# Designing a minibinder against the lipoprotein GldH

The target was the gliding motility lipoprotein GldH from a Bacteroidota bacterium: MKIKYSLLIFFFTVLLFSNSSCDRNRIYEKNQDVENHVWNKDSVFCFNVEISDTITPCNLYINTRITSQYPKNNLYLFITTHFPYKDKMCDTLACVLADKSGKWYGKGFGDVWSFKIPYKKNVIFPRTGIYTFEIEQAMRTVNLPYVLDVGLRVEKIK

The starting design was a 63-residue minibinder: MSLFVDLDDDDEKEMEFESEPDEEFLEAIREILRRYFGNFTQKIYRRDDGTYVLKYRKLDDDD

Predicted complex (target, then binder):
């Protein structure tokens, strides 16, 4: 009887530690599916990030997953950020997904390739409030095929 | 141009505002710069088109 409860308590404790040791620096991470895996030029993915810490430096990443049939070595994105209190900025981000030989830089599982693309490094959010990121594909095509999802990750730096 | 406070200290950075930033916001930026740069320069001015520019740079031993 004692051994059974000790094993259960130990197992429960291990689960708690395992959960708490994953991704402690994540402030925000969300991914959104691309409908029918075709990213239309007019499709905008919106991410609302609530910030309460204006002291700790952060890194911002764009997540995406593609299939190996994705037809280019790169991905261009327009990223519009709406700051609290009405200011906005617009960026073009050039993502390199494969080397010259066509080998994907991302992490593969089966036919799916996952990318965590640096967007902003070592920056401070200057105000508390909600930041809205709008992400759209900036390829010279109306319908960009073989894109499974797109996302935003914000993580703090130590 | 960025509206995030950029802590890379290689060169002069700037923030551009479409309207006058309030003093509380400017002081918050200065507190961030004091914490991470220590010594720094900053200059804010208004352009002819009505936008405001904050320029800042970390000072090192040669400055």
């Amino acid at each position: 009887m004692k051994i059974k409860y000790s094993l259960l308590i130990f197992f429960f404790t291990v689960l708690l530690f395992s959960n708490s040791s994953c991704d402690r620096n994540r402030i925000y991470e969300k991914n959104q599916d691309v409908e029918n895996h075709v990213w239309n030029k007019d499709s905008v993915f919106c991410f609302n990030v609530e910030i309460s810490d204006t002291i700790t430096p952060c890194n911002l990443y764009i997540n995406t997953r593609i299939t190996s049939q994705y037809p280019k070595n790169n991905l261009y994105l327009f990223i519009t950020t709406h700051f609290p209190y009405k200011d906005k900025m617009c960026d073009t981000l050039a993502c390199v997904l494969a080397d010259k030989s066509g080998k994907w830089y991302g992490k593969g599982f089966g036919d799916v390739w996952s990318f965590k693309i640096p967007y902003k490094k070592n920056v401070i959010f200057p105000r508390t409030g909600i930041y809205t990121f709008e992400i759209e594909q900036a390829m010279r095509t109306v319908n960009l095929p073989y894109v499974l999802d797109v996302g935003l990750r914000v993580e703090k730096i130590k | 141009m960025s509206l995030f406070v950029d802590l890379d200290d290689d060169d002069e950075k700037e923030m551009e505002f479409e309207s006058e930033p309030d003093e509380e916001f400017l002081e918050a930026i200065r507190e961030i710069l004091r914490r991470y740069f220590g010594n720094f320069t900053q200059k804010i001015y208004r352009r002819d088109d009505g936008t405001y520019v904050l320029k800042y740079r970390k000072l090192d031993d040669d400055d």

The site combined target strands carrying M89, K120 to V123 and F133 with loops around I55, F83 to D87, and I124 to R127. The binder approached it with its N-terminal loop and first helix. All structures were computed, and each edit's effect was inferred from those predictions, without measurement. Every edit was made in the binder, and each variant was compared with the reference, the best design up to that point.

## The N-terminal loop

Variant 1 combined F to A at position 4 with D to Y at position 22, and predicted affinity fell sharply. No reliable pose emerged. Binder F4 had nestled among target F83, M89, V123, F125 and F133, whereas D22 had no stable partner. Emptying that hydrophobic pocket was the likelier cause, although the edits were not separated.

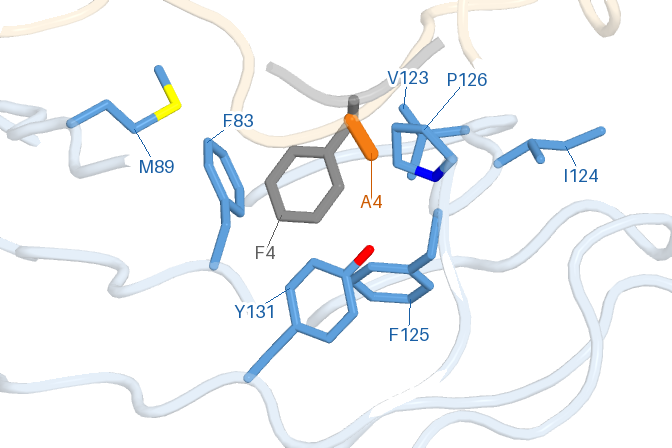
F to A at position 4 near target F83, M89 and F125, with the old side chain gray, the new one orange and target residues blue. These views use one predicted model apiece and draw its polar contacts as dashes; a bond that most other predictions lack is treated as absent in the text.

With L to G at position 3, the modelled interface improved greatly, and variant 2 became the reference. The leucine had rested against target F83, D87, K88 and M89. Glycine instead made a backbone hydrogen bond to target Y85, while binder V5 and I32 reached target P126 and binder D22 paired with target R127. Removing the side chain probably let the binder settle differently.

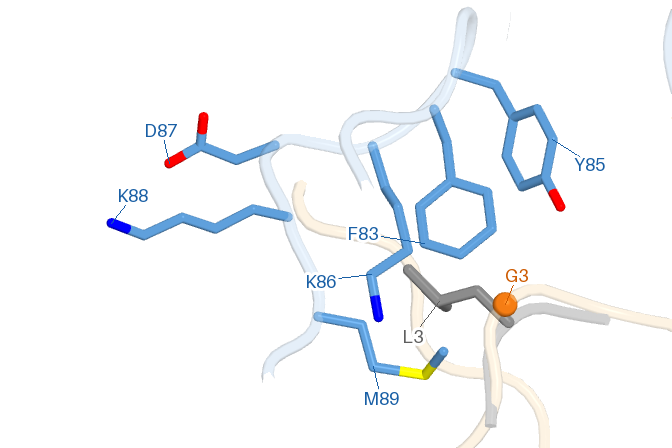
L to G at position 3, beside target F83, Y85, D87 and M89.

Variant 3, L to N at position 7, lowered predicted affinity steeply and left the pose uncertain. The leucine had lain against target P57, N122 and I124, with a backbone hydrogen bond to N122. Polar asparagine presumably covered this largely nonpolar patch poorly.

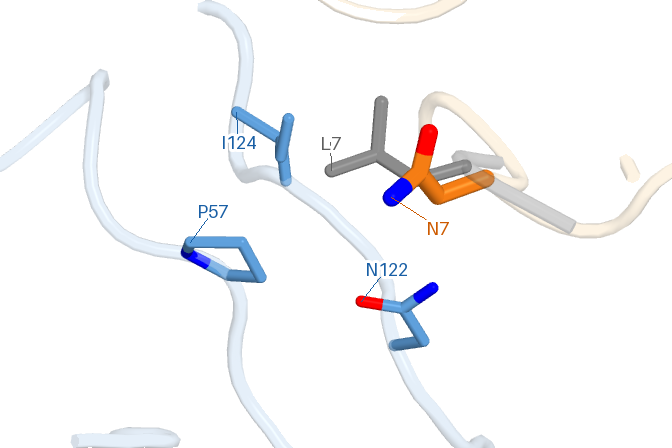
L to N at position 7, with target P57, N122 and I124.

## Contacts around target K86, D87 and P126

Variant 4 joined E to S at position 18 with F to L at position 25. Predicted affinity rose, and both edits were carried forward. Binder E18 had sat near the like charge of target D87; serine hydrogen-bonded to it instead, and binder residues 15 to 17 engaged target K86. In the helix, leucine kept phenylalanine's contacts with target Y85 and P126 but lost R127. Relief of repulsion was a plausible explanation, though neither edit was tested alone.

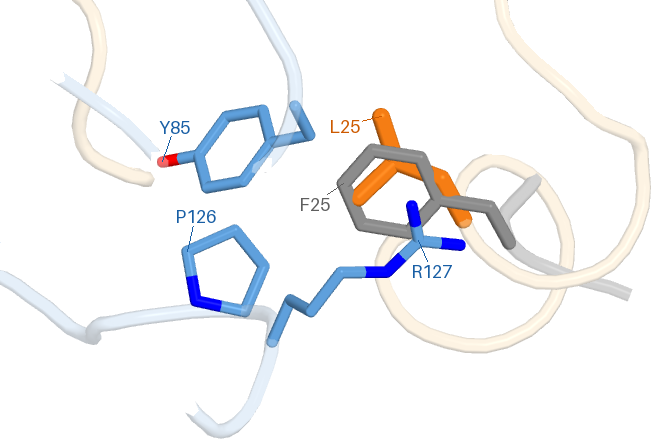
F to L at position 25, near target Y85, P126 and R127.

E to K at position 16 and I to R at position 29 made variant 5, whose modelled interface deteriorated severely, with no dependable pose. Binder E16 had bonded through its backbone to target K86, and I29 had grazed target P126. Added positive charge near target K86 and R127 may have been unfavorable, or arginine may have disturbed the helix's packing.

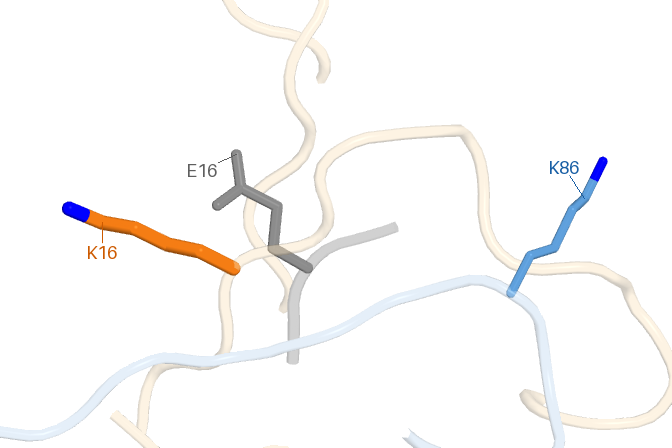
E to K at position 16, beside target K86.

## The N-terminal segment and the helix face

In variant 6, D to E at position 6 accompanied L to Y at position 7, and predicted affinity plunged. The binder could not be placed with confidence. Its D6 had only skimmed target K121 to V123, so suspicion fell on position 7, where tyrosine may have been too bulky or polar for the patch at target P57 and I124.

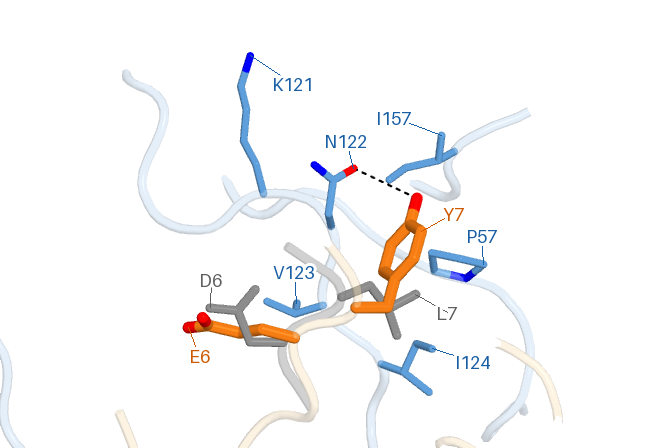
L to Y at position 7 and D to E at position 6, near target P57, N122 and I124.

The modelled interface deteriorated in variant 7, M to Q at position 1. Methionine had brushed target M89, and glutamine made similarly faint contact there and with D91 and K120. Farther away, binder residues 15 to 17 released target K86. The local contacts offered no clear explanation.

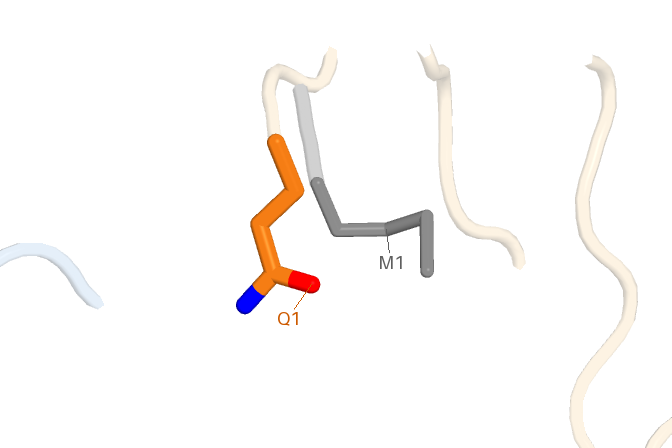
M to Q at position 1, with no target residue close enough to draw.

Variant 8 carried D to N at position 22 and L to Q at position 25, and predicted affinity fell a long way. Neutral asparagine lost the salt bridge to target R127, while glutamine gave up leucine's packing against target Y85 and P126. Either loss could have been responsible.

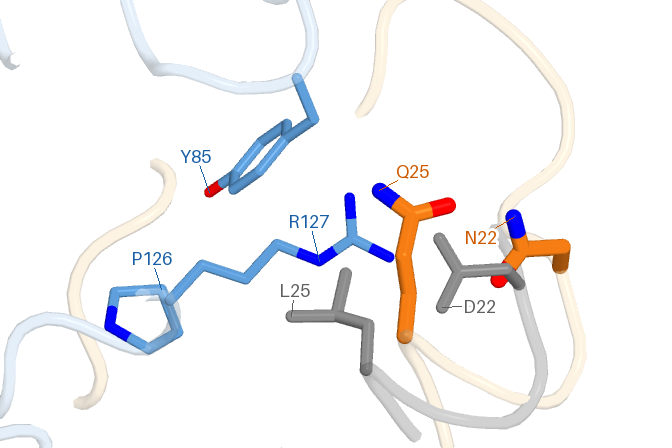
L to Q at position 25 and D to N at position 22, by target Y85, P126 and R127.

Pairing F to Y at position 4 with I to W at position 29 made the modelled interface of variant 9 deteriorate greatly. Tyrosine kept the pocket contacts and added target Y131, and tryptophan leaned more fully on target P126 than isoleucine had. Contacts alone did not explain the decline; a buried hydroxyl or a crowded helix might have.

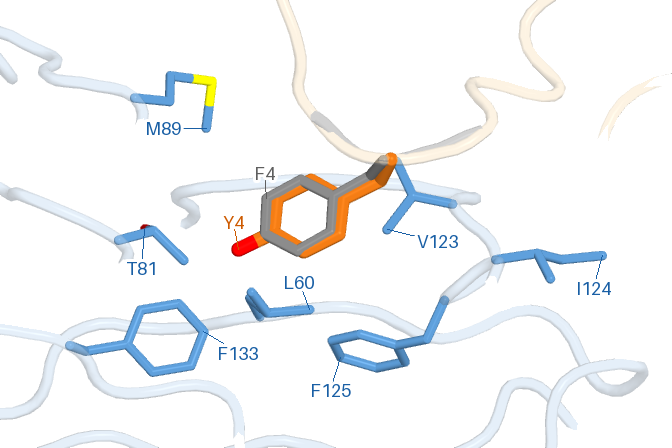
F to Y at position 4, among target M89, V123, F125 and F133.

Variant 10, S to G at position 2, left predicted affinity about level, so the reference stayed. Serine had only glanced off target K86 and M89, and glycine still brushed M89. Binder residues 15 to 17 again released target K86, suggesting that those contacts were dispensable.

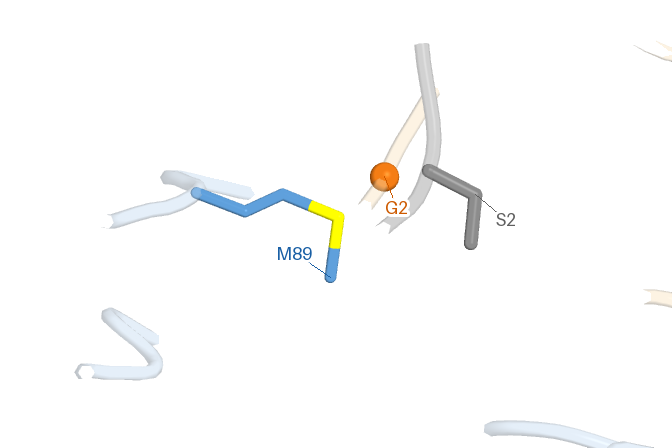
S to G at position 2, near target M89.

After A to Q at position 28, the modelled interface of variant 11 was essentially unchanged, and the edit was not kept. Alanine had just reached target P126. Glutamine lay against it and hydrogen-bonded to target T54, but such bonds may merely have replaced bonds to water.

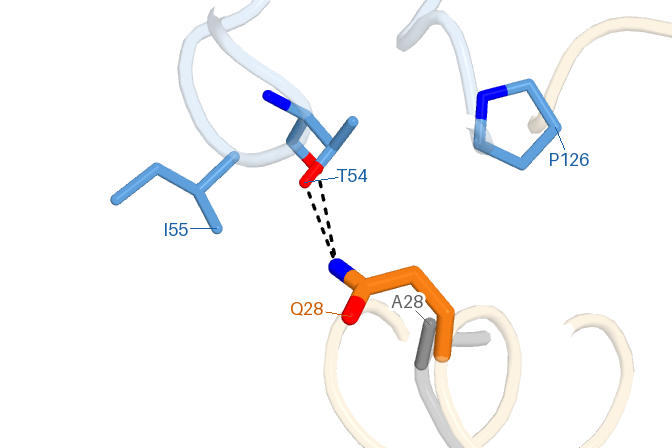
A to Q at position 28, with target T54, I55 and P126.

Variant 12 combined F to Y at position 4 with S to H at position 18, and predicted affinity fell. Tyrosine stayed in the pocket, now touching target L60. Histidine preserved serine's hydrogen bonds to target D87 and added another to the backbone of K88. Both tyrosine variants had declined, consistent with a cost for burying the hydroxyl, though each carried a second edit.

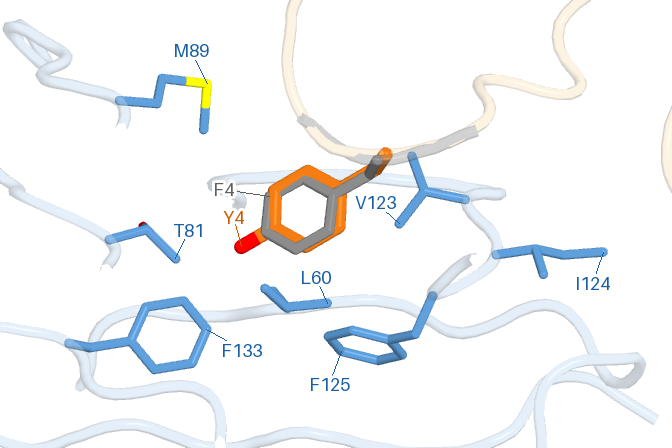
F to Y at position 4, surrounded by target L60, T81, M89 and F125.

E to M at position 16 came with I to E at position 29 in variant 13, and the modelled interface deteriorated drastically. No trustworthy pose remained to show what became of their contacts with target K86 and P126. Arginine, tryptophan and glutamate at binder position 29 had now all accompanied large declines, perhaps because isoleucine supported the binder's own fold. None was tested alone.

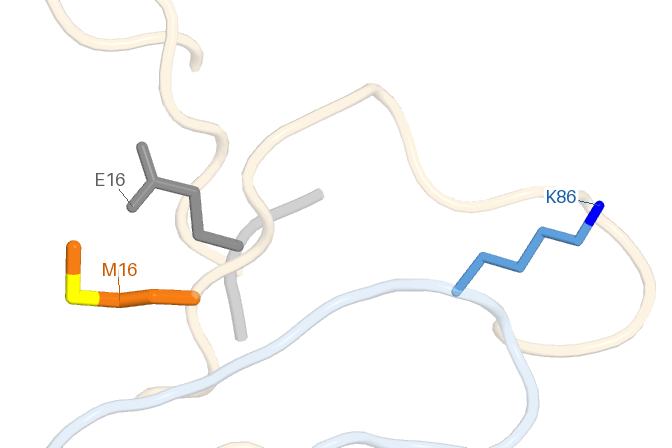
E to M at position 16, next to target K86.

## The termini and loops

Predicted affinity hardly moved in variant 14, D to P at position 61, which was not adopted. Neither residue made lasting contact with the target from the binder's C-terminal tail.

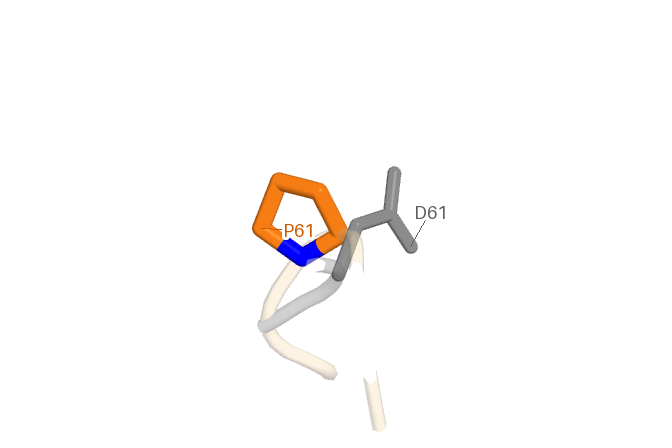
D to P at position 61, with no target residue within drawing range.

Variant 15, D to N at position 8, left the modelled interface much as it was, and the reference stood. Aspartate had skirted target N122, whereas asparagine hydrogen-bonded to the backbone of target K121, to no evident benefit.

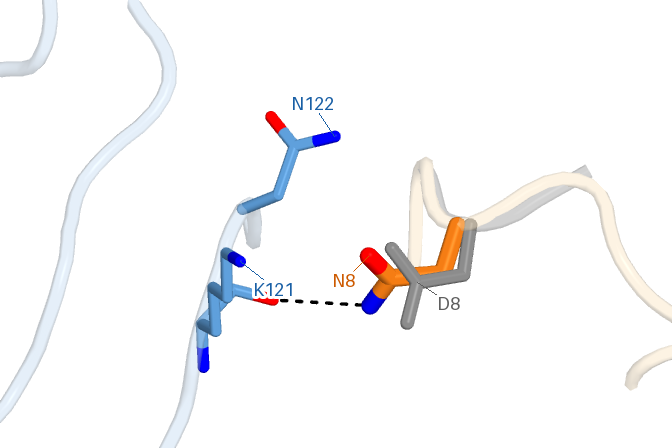
D to N at position 8, beside target K121 and N122.

S to E at position 19 gave variant 16 no appreciable change in predicted affinity and was set aside. Neither side chain engaged the target steadily, so the new charge probably faced solvent.

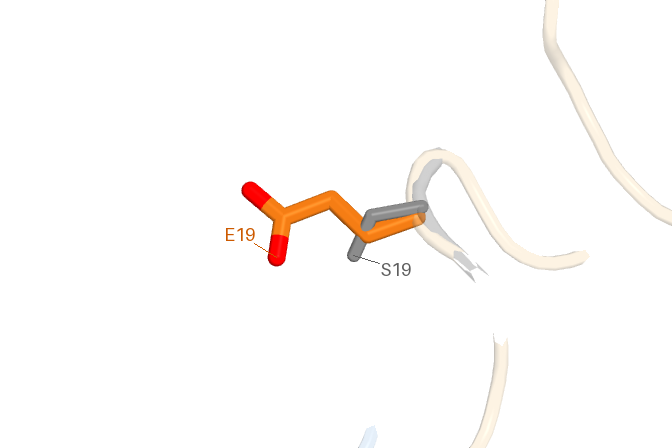
S to E at position 19, with no target residue near enough to show.

In variant 17, G to K at position 3, predicted affinity fell sharply. Lysine retained the backbone bond to target Y85 and formed a salt bridge with target D87. It also lay against target F83, D87, K88 and M89, as the original leucine had. Both side chains fared much worse than glycine, suggesting that this spot favored close approach or a flexible backbone.

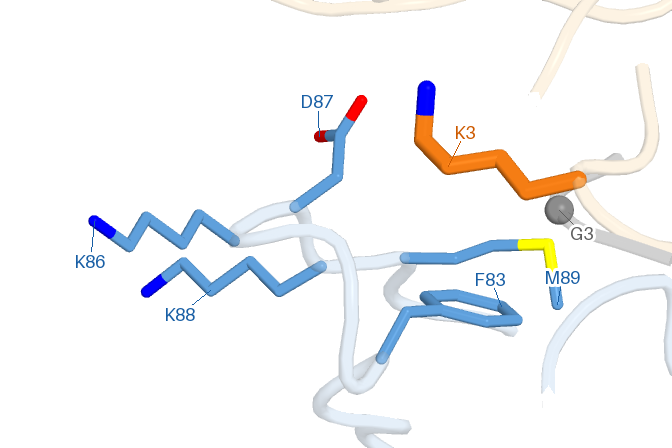
G to K at position 3, among target F83, D87, K88 and M89.

## What the site favored

The best design was variant 4, with G3, S18 and L25: MSGFVDLDDDDEKEMEFSSEPDEELLEAIREILRRYFGNFTQKIYRRDDGTYVLKYRKLDDDD

Its interface was modelled with confidence, and its predicted affinity was far above that of the starting design.

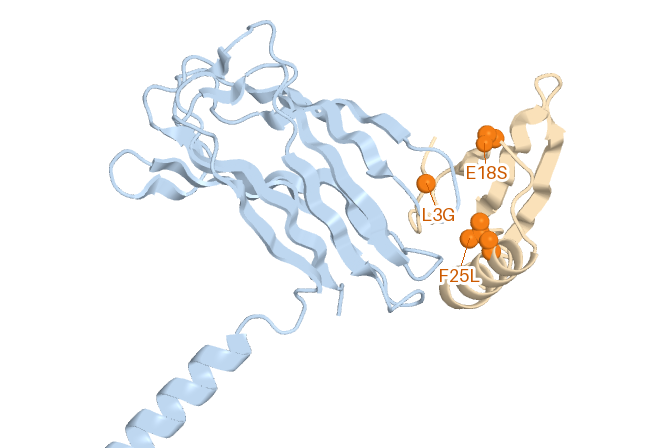
The final complex, with the target pale blue, the binder pale orange and side chains that differ from the start as orange spheres.

The predictions favored an N-terminal loop with glycine at position 3, phenylalanine at 4 in the pocket of target F83, M89 and F125, and leucine at 7 against target P57 and I124. The backbones of binder V5 and L7 bonded to target I124 and N122. Nonpolar binder L25 and I32 covered target P126, with Y36 against target P57 and I124. Paired edits tentatively supported serine at 18 beside target D87, an acid at 22 for target R127, and isoleucine at 29.

The clearest things to avoid were a long side chain at position 3 and a polar one at 7. Less certainly, the predictions discouraged replacing M1, shrinking or hydroxylating F4, and making position 25 polar. Extra hydrogen bonds at the rim brought no predicted gain.